# A minibinder against a Streptomyces DUF6461 domain-containing protein

Target: MTYMKGRTPCEFLARLGVTRYPDQEGLRGLSLTRWTDPLDIEDHWQFIGATQVLGRDGPWSLAVELNGWIGDSSKYMEPVPTATRALSHYQNASGRTSFNWWTDSELRTTFEWPRKRRGSTPGDLVEVMQRVGFDLSLQGQEVGQPGRLALAEELSGVRVTAELLANSSYACWPW

Starting binder: MSIEELADVATDYYEDKTKGKKPDKGFKIKIDKETKKATIEYNGNKIEFDLSNEYDQTSFLLHVYFF

Modelled complex:
Amino acid sequence: MTYMKGRTPCEFLARLGVTRYPDQEGLRGLSLTRWTDPLDIEDHWQFIGATQVLGRDGPWSLAVELNGWIGDSSKYMEPVPTATRALSHYQNASGRTSFNWWTDSELRTTFEWPRKRRGSTPGDLVEVMQRVGFDLSLQGQEVGQPGRLALAEELSGVRVTAELLANSSYACWPW
Amino acid sequence: MSIEELADVATDYYEDKTKGKKPDKGFKIKIDKETKKATIEYNGNKIEFDLSNEYDQTSFLLHVYFF
């Protein structure tokens, strides 16, 4: 998932350079569009859907990728969060994870392993990570995706609930 | 979201993805409504969820649609 401060779903997705698709209802509608729509779906294995959500300091856009990694790629993300903030977190089927924190197109903090942080300011999130329950010791327990959801909420004020995901209207872009 | 609603979402997705066919190799979703525990098993990996926890509910739903 990718969280973009201060941009609408359409503005966020337009900066990724994708063409608009008809809006989809709920996470089920987004998933079914990937499996059943005959329009160019054979050329696009993944969809990105975006919805507007409320954060601490105003509106954010939340993007959901079903089996996609666009928001984990610096190539695609670097030109997008100009003059604002973004964060993303991803997990694959083997349990490998990532977390990315952007300010003004700069990758400030990125990690797969919480204790092995990278970016221009890899220490900036240490206090907030510990506050939401990350153990950064060598023996630290993995917090998993629940912990990354909590970190994203603390950084953005966006609370991503199961109800929000299931019931949101998504602006959809084939990739 | 109630445990019943989460179970309905998972069932609907399973039916949509498979179109009434069994899923490929080792894919299983189990929800115990009494204990509020769920598991997703795929290709030898097993992920457990405590659906009494709101972040676990969100993580569960994301994993359902991932596979």

All structures here are models, and every outcome rests on prediction rather than on measured affinity.

## Helix 1 and the target's helical face

The first mutant, G20N, was a better predicted binder than the starting design and became the reference. Gly20, in the binder's first helix, had made no lasting contact, whereas asparagine lay against target Trp35, as did binder Lys22. Covering the indole with a side chain where there had been none probably helped.

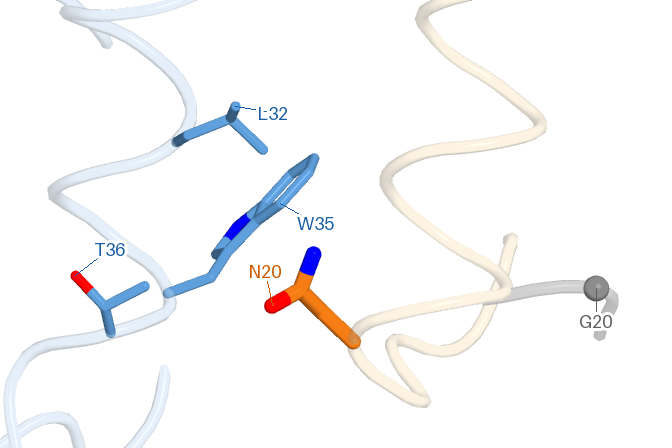
G20N beside target Leu32, Trp35 and Thr36, with the old binder overlaid on the new pose, the old side chain gray, the new one orange and target residues blue. Throughout, dashed lines are the polar contacts of just the one model drawn; the text follows the consensus of the predictions, so the two can differ.

Y13M was expected to enhance affinity and was carried forward. Tyr13 had leaned on target Trp35, but methionine turned to Leu27 and Arg28, whose aliphatic portions may suit a flexible, nonpolar chain. Binder Lys21 replaced Lys22 against Trp35, although this brought it near the like charge of target Arg34.

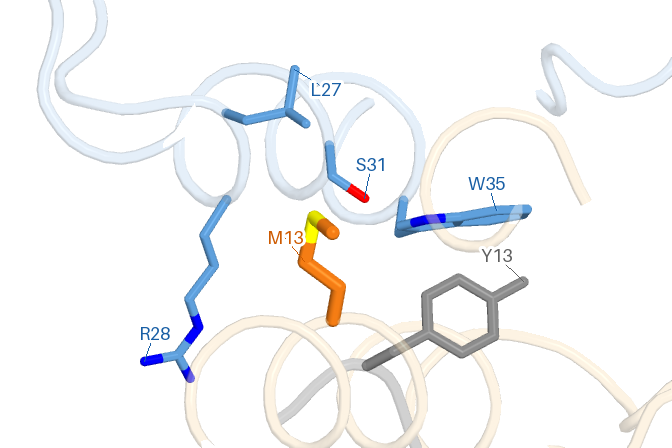
Y13M with target Leu27, Arg28, Ser31 and Trp35.

Y65H, in helix 2, was predicted to be neutral and was not kept. Tyr65 had nestled among target Leu27, Leu30, Ser31, Val64, Glu65 and Leu66. Histidine retained much of this, and hydrogen bonds to Ser31 and the Glu65 backbone may have compensated for its smaller ring.

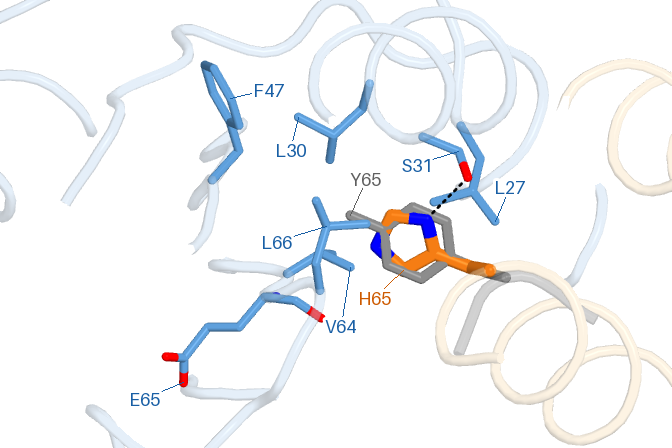
Y65H among target Leu27, Leu30, Ser31, Phe47, Val64, Glu65 and Leu66.

K17V gave a poorer predicted binder and was dropped. Valine still touched target Trp35 and removed the positive charge that Lys17 had held near Arg34, which might have seemed useful. However, a short, β-branched residue is less comfortable in a helix and may cover an indole less well than lysine's long chain.

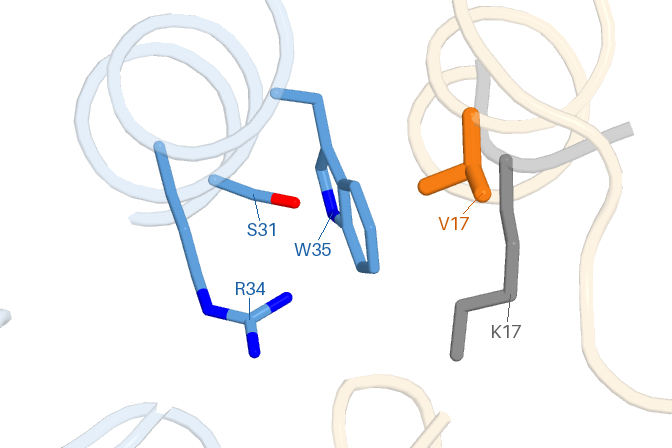
K17V near target Ser31, Arg34 and Trp35.

D16T made no appreciable difference to predicted binding, so the reference stood. Threonine gave up the aspartate's salt bridge to target Arg28, stayed against Leu32 and added Trp35. Either the salt bridge contributed little or the new packing offset its loss.

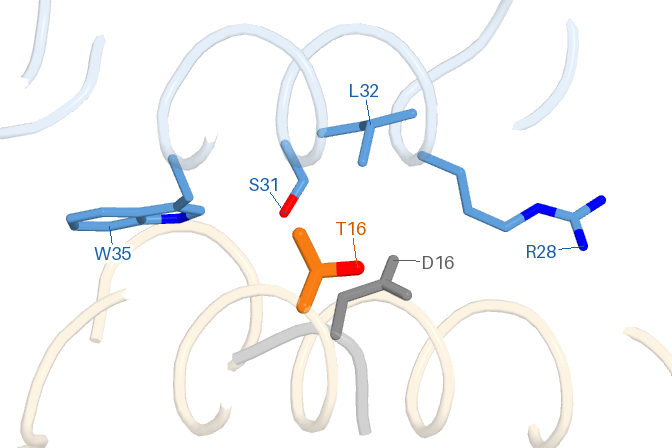
D16T with target Arg28, Ser31, Leu32 and Trp35.

## Along helix 2

Together, D56E and L61M had a neutral predicted effect, and neither was retained. Glutamate rested on target Pro146, which Asp56 had only grazed, while methionine kept the leucine's contacts with Leu27 and Ala162 and reached Leu165. Longer side chains thus added contact without evident benefit.

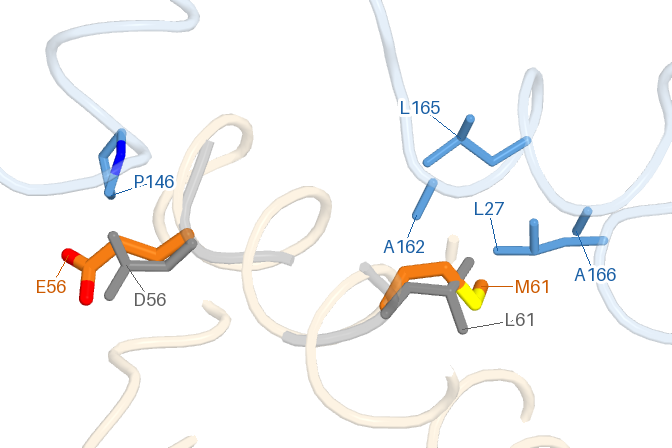
D56E and L61M with target Leu27, Pro146, Ala162, Leu165 and Ala166.

The mutant combining T58A and F66N brought a predicted gain and became the reference. Alanine remained against target Val160 and Thr161 but lacked the threonine's contact with Leu149 and its hydrogen bonds to the backbone of Val160 and Ala162. Phe66 had merely brushed target Glu65, Gln91 and Gln145, whereas asparagine hydrogen-bonded to the backbone of Asn67. Binder Tyr65 also gained a backbone hydrogen bond to target Arg34, and binder Lys21 no longer crowded that arginine.

Alanine favors helices, and asparagine may suit this polar loop better than a poorly seated phenyl ring. Neither substitution was tried alone, so the credit could not be divided.

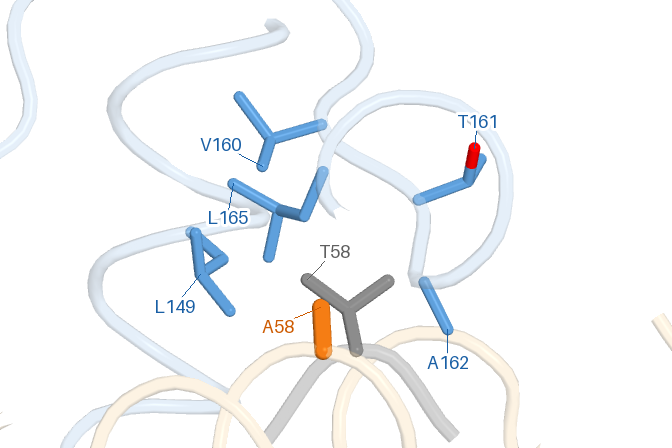
T58A beside target Leu149, Val160, Thr161, Ala162 and Leu165.

## Around target Trp35 and Leu27

For K17I the predicted effect was strongly negative, and lysine stayed. Both side chains touched target Trp35, so that contact alone did not explain the result. Elsewhere, binder Met13 lost target Leu27, while binder Tyr65 left Leu30 and engaged Arg28. As with valine, β-branching may have disturbed the seating of helix 1, though losing the charge could also have mattered.

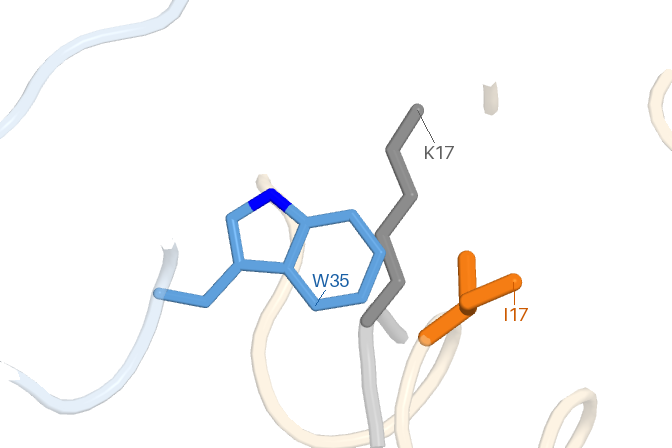
K17I against target Trp35.

Tried on the current reference, Y65H was again predicted to be neutral and was set aside. Histidine preserved the contacts with target Leu27, Leu30, Ser31, Val64 and Leu66, losing those with Arg34 but hydrogen-bonding to Ser31. The site appeared to accept either ring.

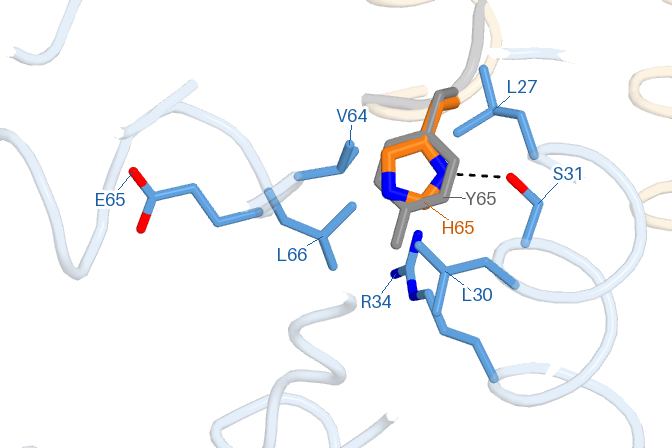
Y65H among target Leu27, Leu30, Ser31, Arg34, Val64, Glu65 and Leu66.

## The margins and the polar contacts

D8K left predicted affinity essentially unchanged and was not adopted. Neither residue at this helix 1 position engaged the target persistently, which probably explains why reversing the charge mattered so little.

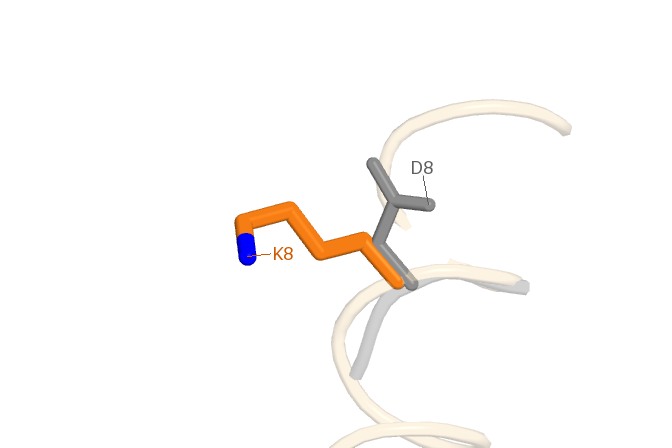
D8K, with no target residue close enough to draw.

The predicted effect of D56H was negligible, and aspartate remained. In this reference Asp56 already lay against target Pro146, and histidine simply did the same, suggesting little dependence on charge there.

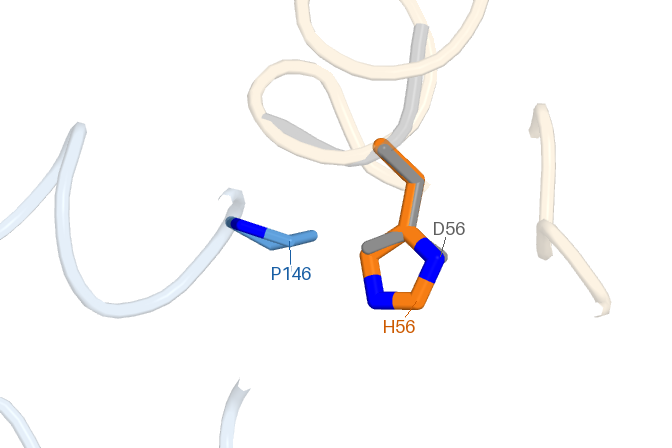
D56H beside target Pro146.

H63T was expected neither to enhance nor to reduce affinity, and the reference was unchanged. His63 had rested against target Gln91 and Gln145, which the shorter threonine scarcely reached. A new backbone hydrogen bond from binder Ser59 to Gln145 may have made up the difference.

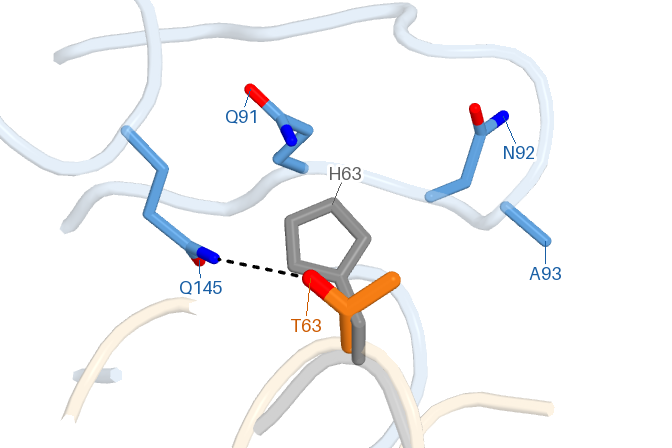
H63T near target Gln91, Asn92, Ala93 and Gln145.

## Across both helices

Pairing D16R with Y65Q was predicted to be deleterious, and both were discarded. Arginine replaced the salt bridge to target Arg28 with like charges in contact, although it hydrogen-bonded to that residue's backbone and still touched Leu32. Glutamine bonded to the backbone of target Glu65 and kept Leu66, but abandoned the tyrosine's contacts with Leu27, Leu30, Ser31, Arg34 and Val64. Charge repulsion, the loss of the ring, or both could have been responsible.

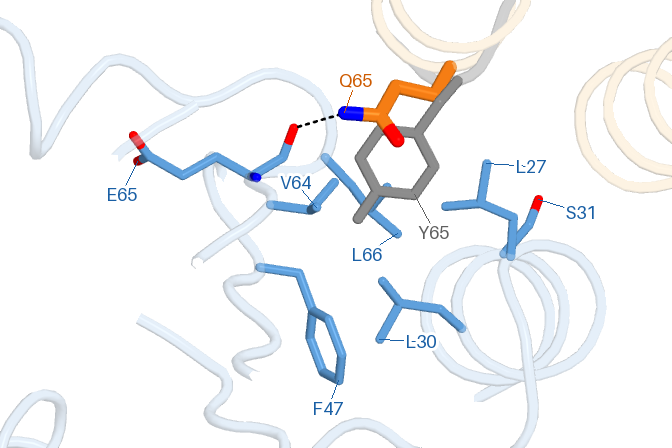
Y65Q with target Leu27, Leu30, Ser31, Phe47, Val64, Glu65 and Leu66.

E54D with H63T yielded neither a predicted gain nor a loss, so the pair was not kept. Aspartate maintained the glutamate's salt bridge to target Arg159. Threonine behaved as it had alone, withdrawing from target Gln91 and Gln145 while binder Ser59 gained its backbone hydrogen bond. Either acid seemed able to serve at position 54.

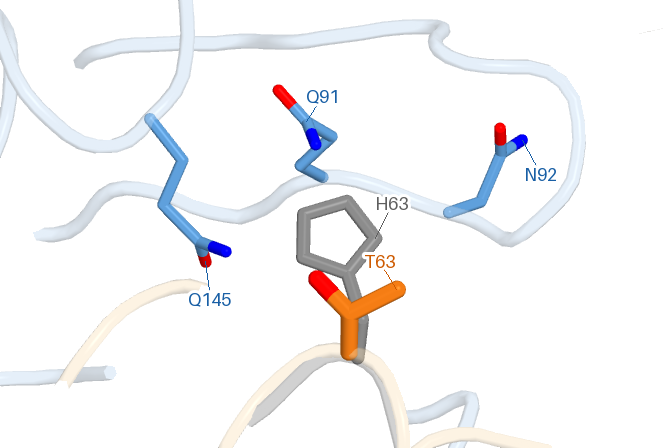
H63T with target Gln91, Asn92 and Gln145.

## The loop after helix 1

K25P was predicted to be neutral and was not carried forward. Neither lysine nor proline maintained contact with the target, and the binder's loop apparently tolerated the more restricted backbone.

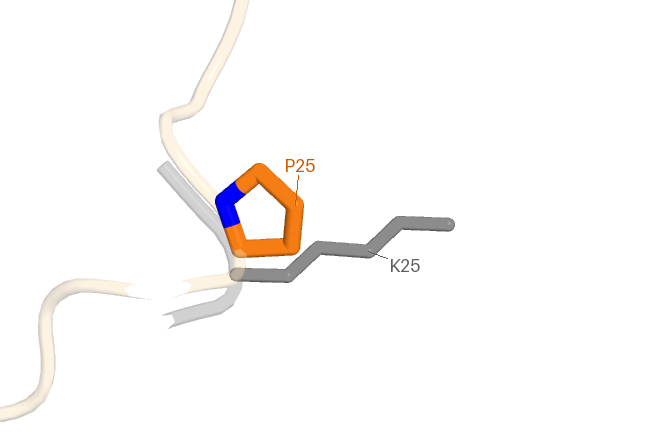
K25P, with no target residue near enough to be shown.

## What the target wants from a binder

The best design carried G20N, Y13M, T58A and F66N. It was a far better predicted binder than the starting design, and its interface was modelled with confidence.

Final binder: MSIEELADVATDMYEDKTKNKKPDKGFKIKIDKETKKATIEYNGNKIEFDLSNEYDQASFLLHVYNF

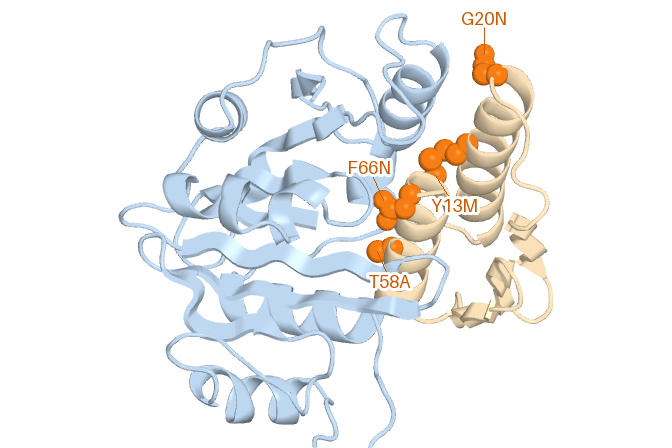
The final complex, with the target pale blue, the binder pale orange and side chains that differ from the start as orange spheres.

On helix 1, the predictions favored methionine over tyrosine at position 13, against target Leu27, Arg28 and Ser31. They also favored surrounding target Trp35 with Asn20 and Lys17, joined by Lys21, which formed a salt bridge to target Asp40. Binder Asp12 and Asp16 paired with target Arg28, although threonine was tolerated at 16.

On helix 2, the predictions supported a ring at position 65, either tyrosine or histidine, in the site lined by target Leu27, Leu30 and Leu66. They favored small Ala58 and polar Asn66 as a pair, and accepted either acid at 54 opposite target Arg159. Binder Tyr55, Ser59 and Leu62 met target Glu153, Gln145 and Leu165, respectively, but were never varied, so their importance was untested. Positions 8, 25, 56 and 63 tolerated the replacements tried without predicted benefit.

The predictions argued most clearly against β-branched hydrophobic residues at position 17, especially isoleucine, and also against combining arginine at 16 with glutamine at 65.